A minibinder on a RecG-like helicase from Chelatococcus: reading the interface one mutant at a time

The target is a RecG-like helicase from Chelatococcus; the sequence used here may be one domain of it. The binder is a minibinder of 73 residues.

Target sequence: MSMGKGNVDGGMPFAAEPAPSLSTDFLNQYNEVLMIIELAADDAELMETLDEWQPRSYRQHFAKHAQLRFADDALRAYEALAPERRLAFENLRLAMDDVVTSAIRALKQAGEAEERAAIAAASSSLLRRMIEAAASFIRTEGRDWRSFSHAEMQGTIDRLMAHWGRH

Starting binder sequence: MSPARAFLKRILKENGVDLDAIVEEAEDNGDDGELVEKLLSAHLGIDFESKNRRMLLAFLIAEFVEEYEEERR

The two are predicted to dock like this:
Amino acid sequence: MSMGKGNVDGGMPFAAEPAPSLSTDFLNQYNEVLMIIELAADDAELMETLDEWQPRSYRQHFAKHAQLRFADDALRAYEALAPERRLAFENLRLAMDDVVTSAIRALKQAGEAEERAAIAAASSSLLRRMIEAAASFIRTEGRDWRSFSHAEMQGTIDRLMAHWGRH
Amino acid sequence: MSPARAFLKRILKENGVDLDAIVEEAEDNGDDGELVEKLLSAHLGIDFESKNRRMLLAFLIAEFVEEYEEERR
């Protein structure tokens, strides 16, 4: 019974064989560092562990676990994305990496506990929003990609310019 | 004190820009448009190591401006 169900779910040639899907497991690295950033404002040992932060791309994350079937599916789904959607997600990932590294540097330069807490709050709030965008991209198999495209980020700058010009 | 101001200040300081001076001058002149103009000029003048770091700063400026307006309402 259980063996047949597993095989039927994954192996039927004419049934709607499930297409490989993107995996949110990739985002665990950002959820983990987010928690550390939030706590590091008051914890010198956690602050020290941030020195060793090294990001991984989607490919790197799942390639490290390539012997696992879910990792192979996650990689195949990623490589099947339209190139412009994959590029948009890579840009979002690199931006999340920049938030983390900038937050770490800013926390280390801050001289006062209140300033560290403010930096942690701002960077974690921004990172959380980016993680939510990445998760939405993954859950929709790449359909929800335009909110973080390069054109949308340039539009944020343009709206800021127009906002203050209306005095 | 504010979260957006603290984070933006540190990022700008890495690039030689003094946010407190910009804010104080805009407040002294009573011209909030000057604040945005100076922040965008600083943003455009910074030689970023990556395109993503430039975009990060734009998001931080937008968040700071929004906080700044809410505090003055």

A structure prediction model supplies every structure and every binding outcome below; none of it has been measured in an assay.

The starting design places three of its helices on a largely helical surface of the target. Helix 1 lies along one side. Its Phe7 fills a patch made by target residues Ser102, Ala103, Ala106, Ala122 and Ser123, while Pro3 and Ala6 touch target alanines nearby. Arg10 pairs with target Glu115 and its side chain hydrogen-bonds to the backbone of Gln109. Glu14 forms a salt bridge with target Arg105. Helix 4 covers the other side: Leu56 sits against target Asp98 and Val99, Met55 and Phe59 meet Met153, Glu63 pairs with Arg129, and Val65 and Glu69 rest on Trp164. Helix 3 adds Val36, near Trp164, and Leu40, near Leu160 and Met161. This design is the current lead, and each mutant is compared with whichever design is the lead at the time.

Would glutamate 14 to tyrosine on helix 1, together with phenylalanine 59 to lysine on helix 4, leave the binder binding the target any differently from the current lead?

Result: Yes, more weakly, by prediction, so the lead stays as it is. In the lead, Glu14 pairs with target Arg105, and Phe59 lies against Met153 and Thr156. The model cannot place the mutant with confidence, so its new contacts are unknown. A likely reason is chemical mismatch: tyrosine has no negative charge to offer Arg105, and lysine brings a charge to a spot where a greasy ring met a methionine. The two mutations are not separated.

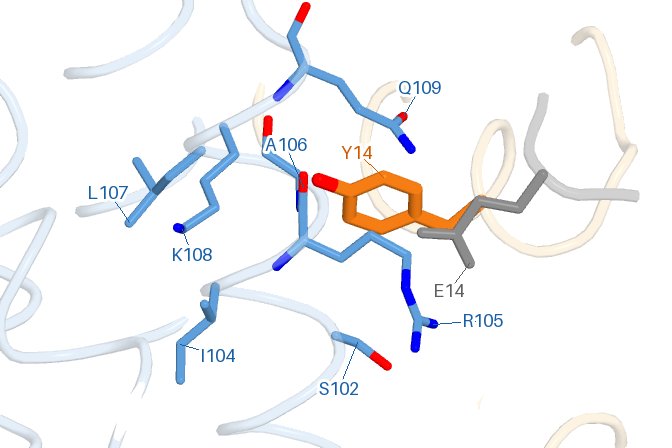
Glutamate 14 to tyrosine, laid onto the earlier design's pose, with the old side chain gray, the new one orange and target residues including Arg105, Ala106 and Gln109 blue. Dashes in these pictures mark polar contacts in a single prediction; some don't hold up in repeat predictions, and the text doesn't count them.

Does changing proline 3 to valine, arginine 10 to lysine and glutamate 14 to methionine, all on helix 1, weaken binding?

Result: Yes, the model predicts that it does, and the lead is kept. Pro3 touches target Ala121 and Ala122, Arg10 holds Glu115 and Gln109, and Glu14 holds Arg105. The mutant has no reliable modelled position. Methionine cannot replace the charge of Glu14, which may contribute; lysine keeps the positive charge of Arg10, so charge alone gives no reason to blame that mutation.

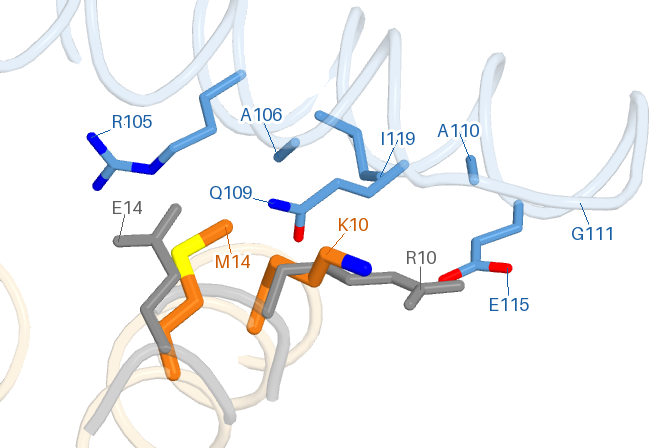
Arginine 10 to lysine and glutamate 14 to methionine, near target residues Arg105, Ala106, Gln109 and Glu115.

Would the variant with phenylalanine 7 to tryptophan on helix 1 and aspartate 32 to asparagine on helix 3 hurt the binder's grip on the target?

Result: Yes, it is predicted to weaken binding, and the lead does not change. Phe7 is surrounded by target Ser102, Ala103, Ala106, Ala122 and Ser123, whereas Asp32 has no steady contact with the target. The mutant's pose is too uncertain to read. Tryptophan is larger than phenylalanine and may not fit among these small residues, though the partner mutation leaves that unproven.

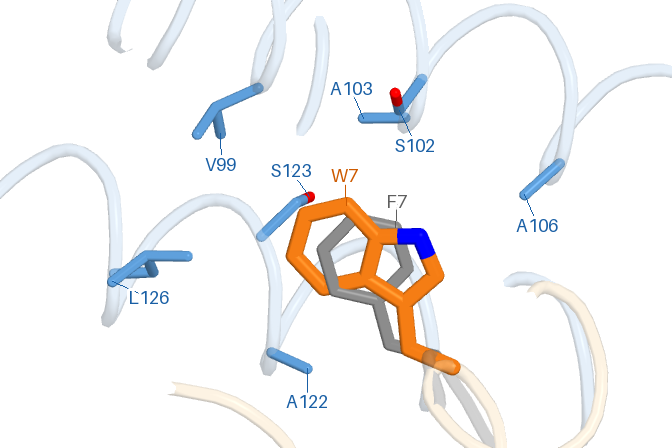
Phenylalanine 7 to tryptophan, with target residues Ser102, Ala103, Ala106, Ala122 and Ser123 among those drawn.

Would aspartate 31 to serine, in a loop, with valine 65 to isoleucine on helix 4, leave binding any different from the current lead?

Result: Yes, weaker, according to the prediction, so both mutations are dropped. Asp31 makes no steady target contact, while Val65 rests on target Trp164. Isoleucine is just as greasy as valine and only slightly larger, so the chemistry offers no obvious culprit. With no trustworthy pose for the mutant, the contacts leave this result unexplained.

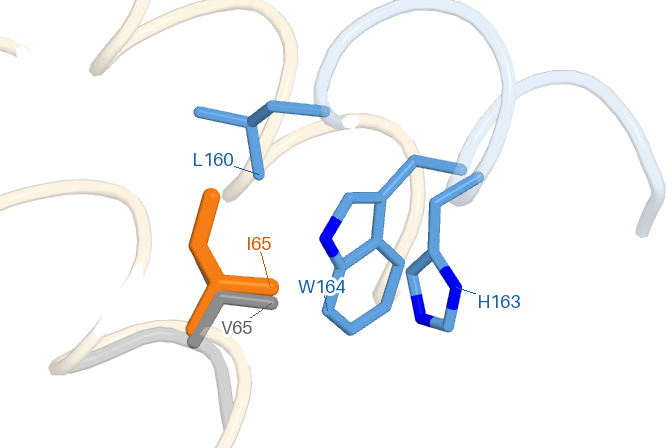
Valine 65 to isoleucine, laid onto the earlier design's pose, near target residues Leu160, His163 and Trp164.

Does putting tyrosine in place of asparagine 52 and leucine in place of glutamate 69, both on helix 4, weaken binding?

Result: Yes, it is expected to, and the lead is unchanged. Asn52 sits against target Leu94, and Glu69 against Trp164. Tyrosine is much bulkier than asparagine, so crowding near Leu94 is one possible cause. The model does not settle on a position for this mutant, and the pair cannot be split.

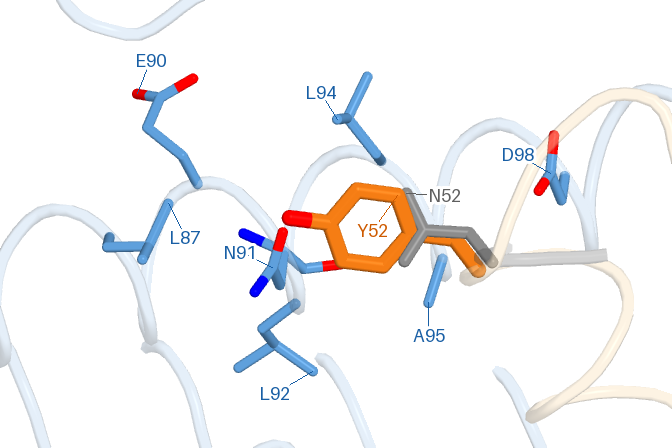
Asparagine 52 to tyrosine, laid onto the earlier design's pose, near target residues Asn91, Leu94, Ala95 and Asp98.

Would the leucine 56 to isoleucine variant, on helix 4, hurt the binder's grip on the target?

Result: Yes, weaker binding is predicted, and leucine stays. Leu56 touches target Asp98 and Val99. Isoleucine has the same size and greasiness but branches closer to the backbone, so shape is the plausible difference. This mutation is alone, so the loss belongs to it, even though the mutant's contacts cannot be read with confidence.

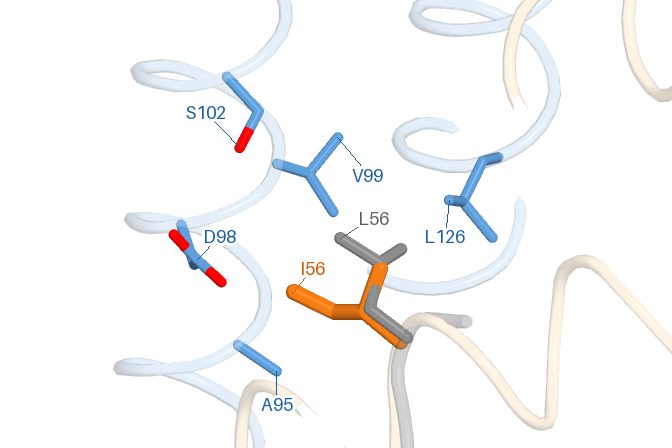
Leucine 56 to isoleucine, with target residues Ala95, Asp98, Val99 and Ser102 among those drawn.

Would alanine 6 to lysine on helix 1 leave the binder binding the target any differently from the current lead?

Result: Yes, more weakly, in the model's estimate, and alanine is retained. Ala6 is a small side chain resting on target Ala118. Lysine is long and charged, and probably too large for a place where two alanines meet. Again a single mutation carries the loss, although no dependable pose shows where the lysine goes.

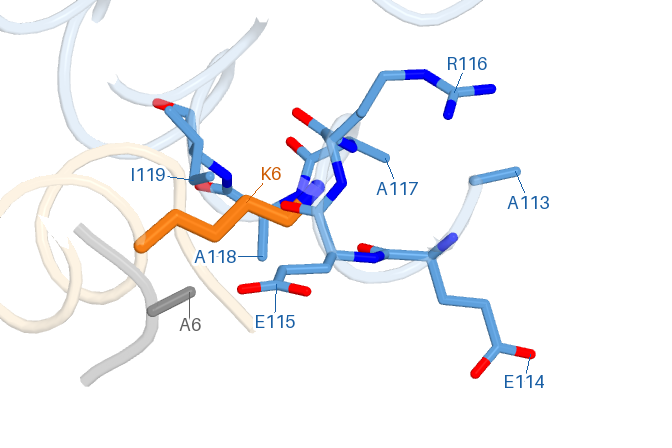
Alanine 6 to lysine, laid onto the earlier design's pose, near target residues Glu114, Glu115, Ala118 and Ile119.

Does methionine at both phenylalanine 7 and arginine 10, on helix 1, weaken binding?

Result: Yes, by prediction it does, and the lead holds. Phe7 loses its aromatic ring in the patch around target Ala103 and Ala106, and Arg10 loses the charge that pairs with Glu115. Either change could matter, and nothing here tells them apart. The model gives no firm placement for the pair.

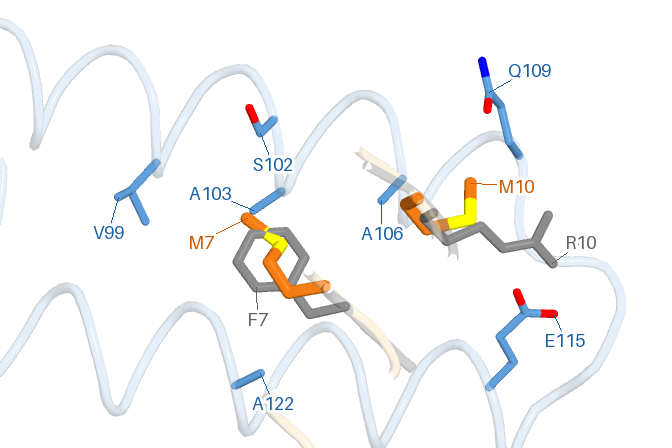
Phenylalanine 7 to methionine and arginine 10 to methionine, near target residues Ser102, Ala106, Gln109, Glu115 and Ala122.

Would the leucine 44 to lysine variant, on helix 3, hurt the binder's grip on the target?

Result: No, it is predicted to improve it, and by a large margin. This mutant becomes the current lead, carrying Lys44. Neither the old leucine nor the new lysine has a steady contact with the target. The only gain listed at the interface is Ala62 on helix 4 touching target Leu160, which seems too small to account for so large a change. The contacts therefore do not explain it.

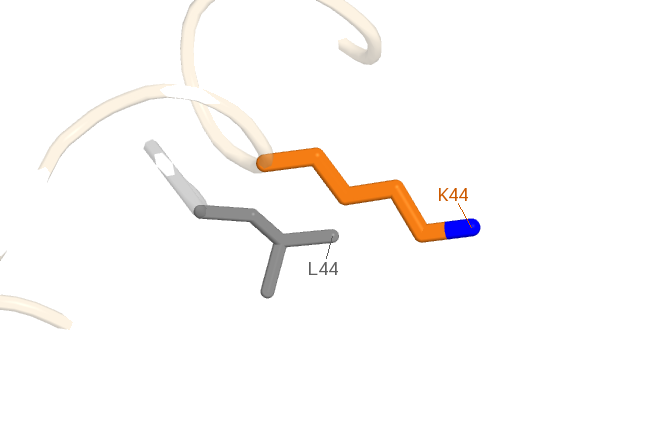
Leucine 44 to lysine, where no target residue is close enough to be drawn.

Would methionine 55 to isoleucine with alanine 62 to glutamate, both on helix 4, leave binding any different from the current lead?

Result: Yes, stronger, the model predicts. Ile55 and Glu62 join Lys44 in the new lead. Met55 had touched target Met153 and Ile157; Ile55 now meets Asn91, Leu92, Ala95 and Met153. Ala62 had rested on Leu160 and Trp164; Glu62 instead forms a salt bridge with Arg129. The whole pose shifts as well, bringing Asn52 and Arg53 into polar contact with Asp98 and Phe59 onto Met130. The opposite charges of Glu62 and Arg129 plausibly help, but the share of each mutation is unknown.

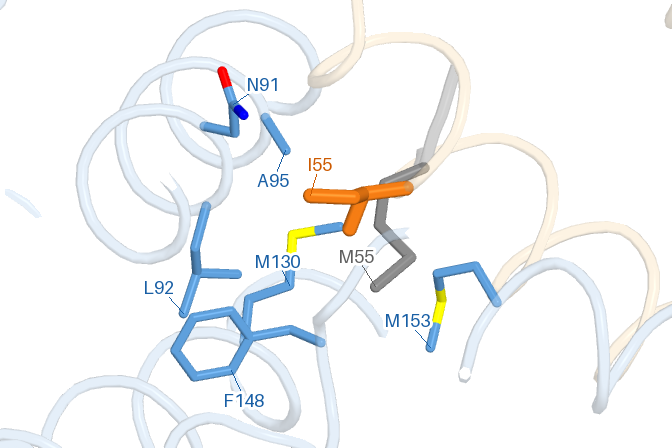
Methionine 55 to isoleucine, with the old binder laid onto the new pose, near target residues Asn91, Leu92, Ala95 and Met153.

Does the combination of methionine 1 to lysine in the N-terminal loop, arginine 54 to methionine and isoleucine 55 to leucine on helix 4 weaken binding?

Result: No, predicted binding looks unaffected, and the lead is kept. Lys1 still touches target Glu114 and Ala118 but loses a backbone hydrogen bond to Glu114. Met54 swaps a hydrogen bond to His150 for greasy contact with His150 and Ile157. Leu55 keeps Asn91, Ala95 and Met153 but leaves Leu92. Small losses and gains may simply balance.

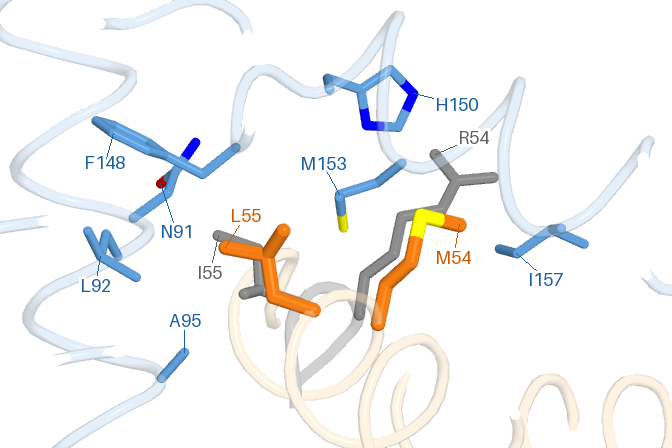
Isoleucine 55 to leucine and arginine 54 to methionine, near target residues Asn91, Ala95, His150, Met153 and Ile157.

Would the variant with lysine 51 to glutamine and glutamate 69 to glycine, on helix 4, hurt the binder's grip on the target?

Result: No, binding is expected to hold steady, and the lead remains. Lys51 touches target Asn91; Gln51 does too, and adds a hydrogen bond to His150. Glu69 had a hydrogen bond to His163 and lay on Trp164, while Gly69 has almost no side chain and only grazes Trp164. The gain at one end may offset the loss at the other.

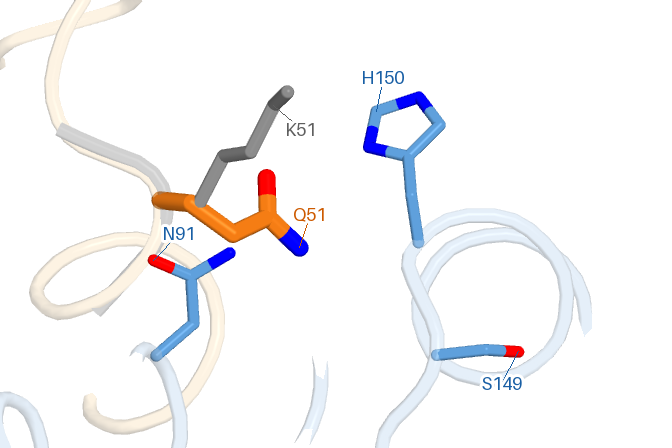
Lysine 51 to glutamine, near target residues Asn91, Ser149 and His150.

Would arginine 10 to threonine, isoleucine 11 to asparagine and leucine 40 to isoleucine, the first two on helix 1 and the third on helix 3, leave binding any different from the current lead?

Result: Yes, far weaker, by prediction, and all three are dropped. Thr10 keeps only target Ala106, losing Gln109 and the salt bridge with Glu115. Asn11 trades greasy contact with Ser102 for a hydrogen bond, and Ile40 loses Ile157. Helix 4 suffers too: Asn52 loses its bond to Asp98, and Ile55 leaves Asn91 and Ala95. Threonine's short, uncharged side chain is a likely contributor, but not a proven one.

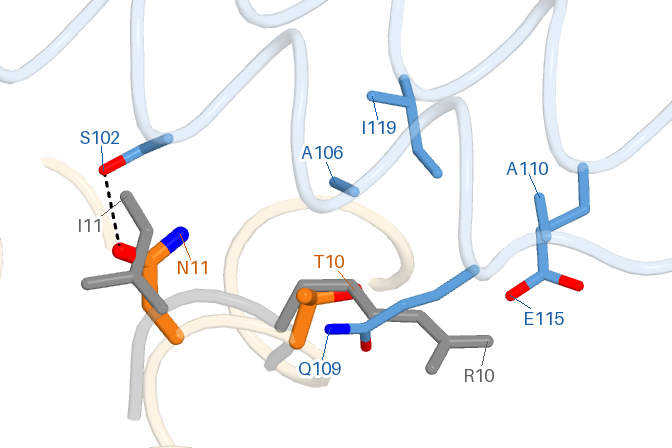
Arginine 10 to threonine and isoleucine 11 to asparagine, near target residues Ser102, Ala106, Gln109 and Glu115.

Does changing arginine 10 to leucine on helix 1, with arginine 54 to tyrosine and alanine 58 to glycine on helix 4, weaken binding?

Result: Yes, and by a wide margin in the prediction, so the lead stands. Arg10 pairs with target Glu115, Arg54 hydrogen-bonds to His150, and Ala58 touches Met153. Glycine tends to loosen a helix, which might contribute at position 58. No confident placement emerges for the mutant, and the three mutations cannot be ranked.

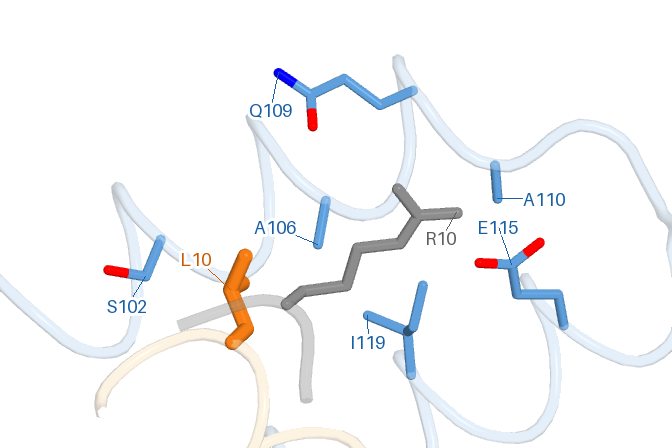
Arginine 10 to leucine, near target residues Ala106, Gln109, Ala110 and Glu115.

Would the asparagine 52 to histidine variant, on helix 4, hurt the binder's grip on the target?

Result: No, the model expects essentially the same binding, and the lead is not replaced. Asn52 hydrogen-bonds to target Asp98 and to the backbone of Leu94. His52 loses both bonds but lies against Asn91, Leu94, Ala95 and Asp98. Its larger ring probably makes up in contact what it gives up in hydrogen bonding.

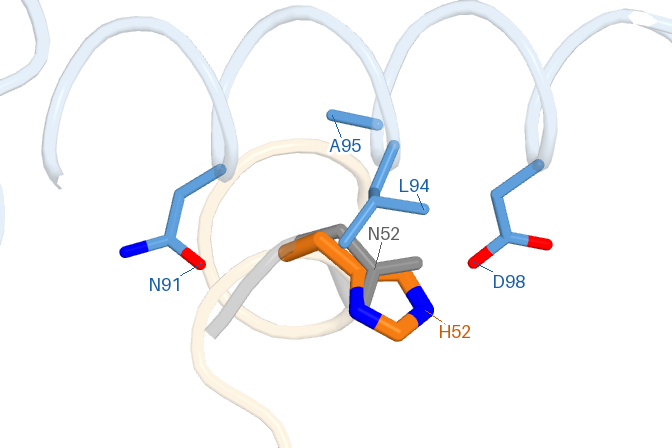
Asparagine 52 to histidine, near target residues Asn91, Leu94, Ala95 and Asp98.

Would valine 65 to isoleucine with glutamate 69 to leucine, on helix 4, leave the binder binding the target any differently from the current lead?

Result: Yes, much more weakly, by prediction, and neither is kept. Ile65 holds target Trp164 but loses Leu160. Leu69 also stays on Trp164 but gives up the hydrogen bond to His163, which leucine's side chain cannot make. That loss is unlikely to be the whole story, since glycine at 69 lost the same bond in a mutant predicted to hold steady. The size of the drop is not explained by these contacts.

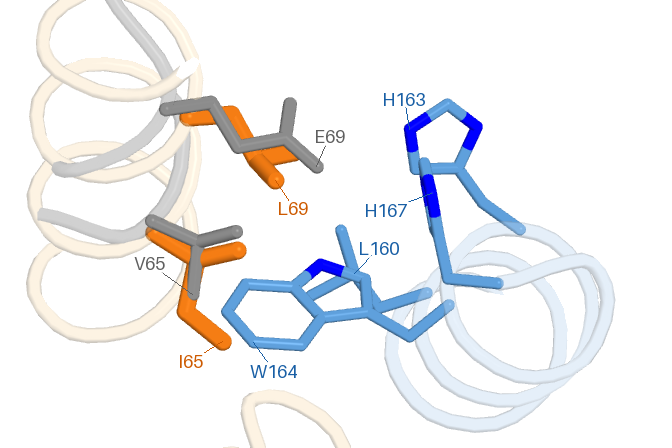
Glutamate 69 to leucine and valine 65 to isoleucine, near target residues Leu160, His163 and Trp164.

Does the set of arginine 10 to phenylalanine on helix 1, with lysine 51 to proline and asparagine 52 to histidine on helix 4, weaken binding?

Result: No, it is predicted to strengthen it. Phe10, Pro51 and His52 join Lys44, Ile55 and Glu62 in the new lead. Phe10 gives up the salt bridge with target Glu115 but lies on Arg105, Ala106 and Gln109. Pro51 keeps Asn91, and His52 makes the same contacts as it does alone. Elsewhere, Phe7 reaches Leu126, Glu37 reaches Met161 and Arg53 packs against Asp98, while Ile11 leaves Ser102. Histidine 52 alone made no difference, so the gain probably comes from Phe10, Pro51 or the combination; a broad aromatic ring over Arg105 and Ala106 is a reasonable candidate.

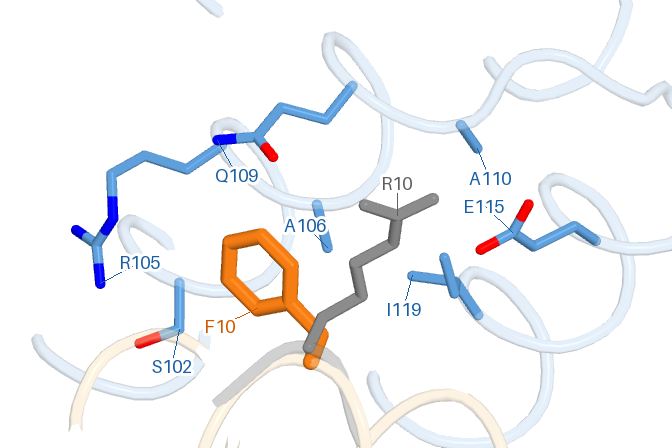
Arginine 10 to phenylalanine, near target residues Arg105, Ala106, Gln109 and Glu115.

Would the histidine 52 to tryptophan variant, on helix 4, hurt the binder's grip on the target?

Result: Yes, it is predicted to weaken binding severely, and His52 stays. Trp52 keeps target Asn91 and Ala95 but loses Leu94 and Asp98. Contacts also vanish elsewhere: Phe7 with Leu126, Glu37 with Met161, and Pro51 with Asn91. Tryptophan is probably too bulky here and disturbs its surroundings. The mutation is alone, so the loss is its own.

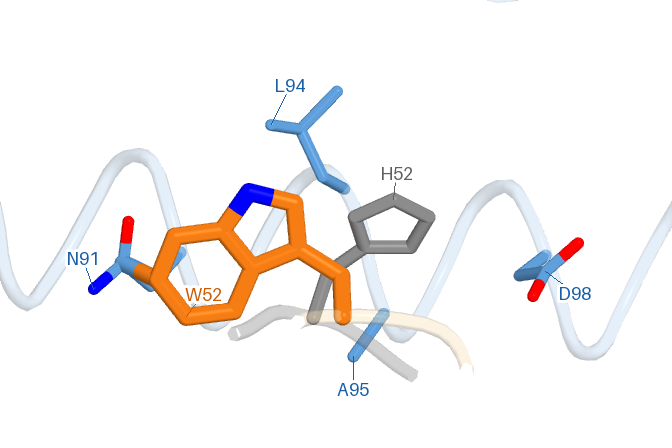
Histidine 52 to tryptophan, near target residues Asn91, Leu94, Ala95 and Asp98.

The best design overall is therefore the lead carrying Phe10, Lys44, Pro51, His52, Ile55 and Glu62. It is predicted to bind far better than the starting design, with a confidently modelled interface.

Final binder sequence: MSPARAFLKFILKENGVDLDAIVEEAEDNGDDGELVEKLLSAHKGIDFESPHRRILLAFLIEEFVEEYEEERR

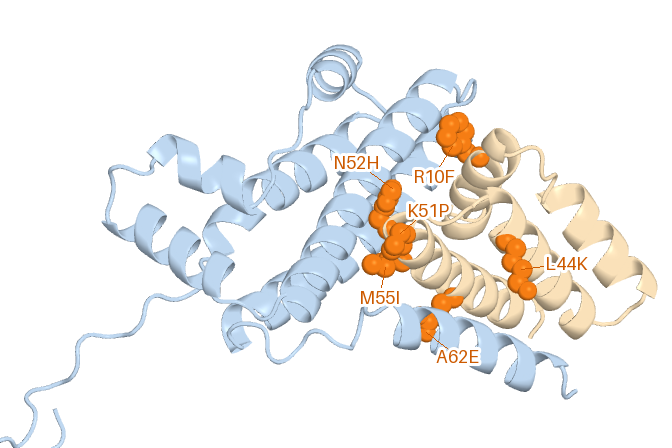
The whole final complex, with the target pale blue, the binder pale orange and the side chains that differ from the start shown as orange spheres.

What does this target want from a binder? On helix 1, the predictions favor a phenylalanine at position 7, among target Ser102, Ala103, Ala106 and Ala122; tryptophan and methionine there appear only in weaker combinations. They favor a small residue at 6, where lysine alone costs binding. At 10, phenylalanine over Arg105, Ala106 and Gln109 belongs to the best design, while lysine, methionine, threonine and leucine occur only in losing sets. Keeping Glu14 opposite Arg105 is sensible, though its replacements were never tested alone.

On helix 4, position 52 suits a mid-sized polar side chain: asparagine and histidine are predicted to be equivalent, and tryptophan is clearly too much. Leucine is favored over isoleucine at 56, against Asp98 and Val99. At 55, isoleucine works well near Leu92, Ala95 and Met153, and leucine seems tolerable. Acids at 62 and 63 both face Arg129, a good match of charge. Near Trp164, valine at 65 is the safer choice, since isoleucine lost twice, each time with a partner; leucine at 69 has the same record, with the same doubt.

Lysine at 44 is strongly favored although it touches nothing on the target, a reminder that contacts do not explain everything. Overall, the predictions favor aromatic and greasy side chains over the target's alanine-rich helices, acids facing its arginines, and caution with bulk where the fit is already close.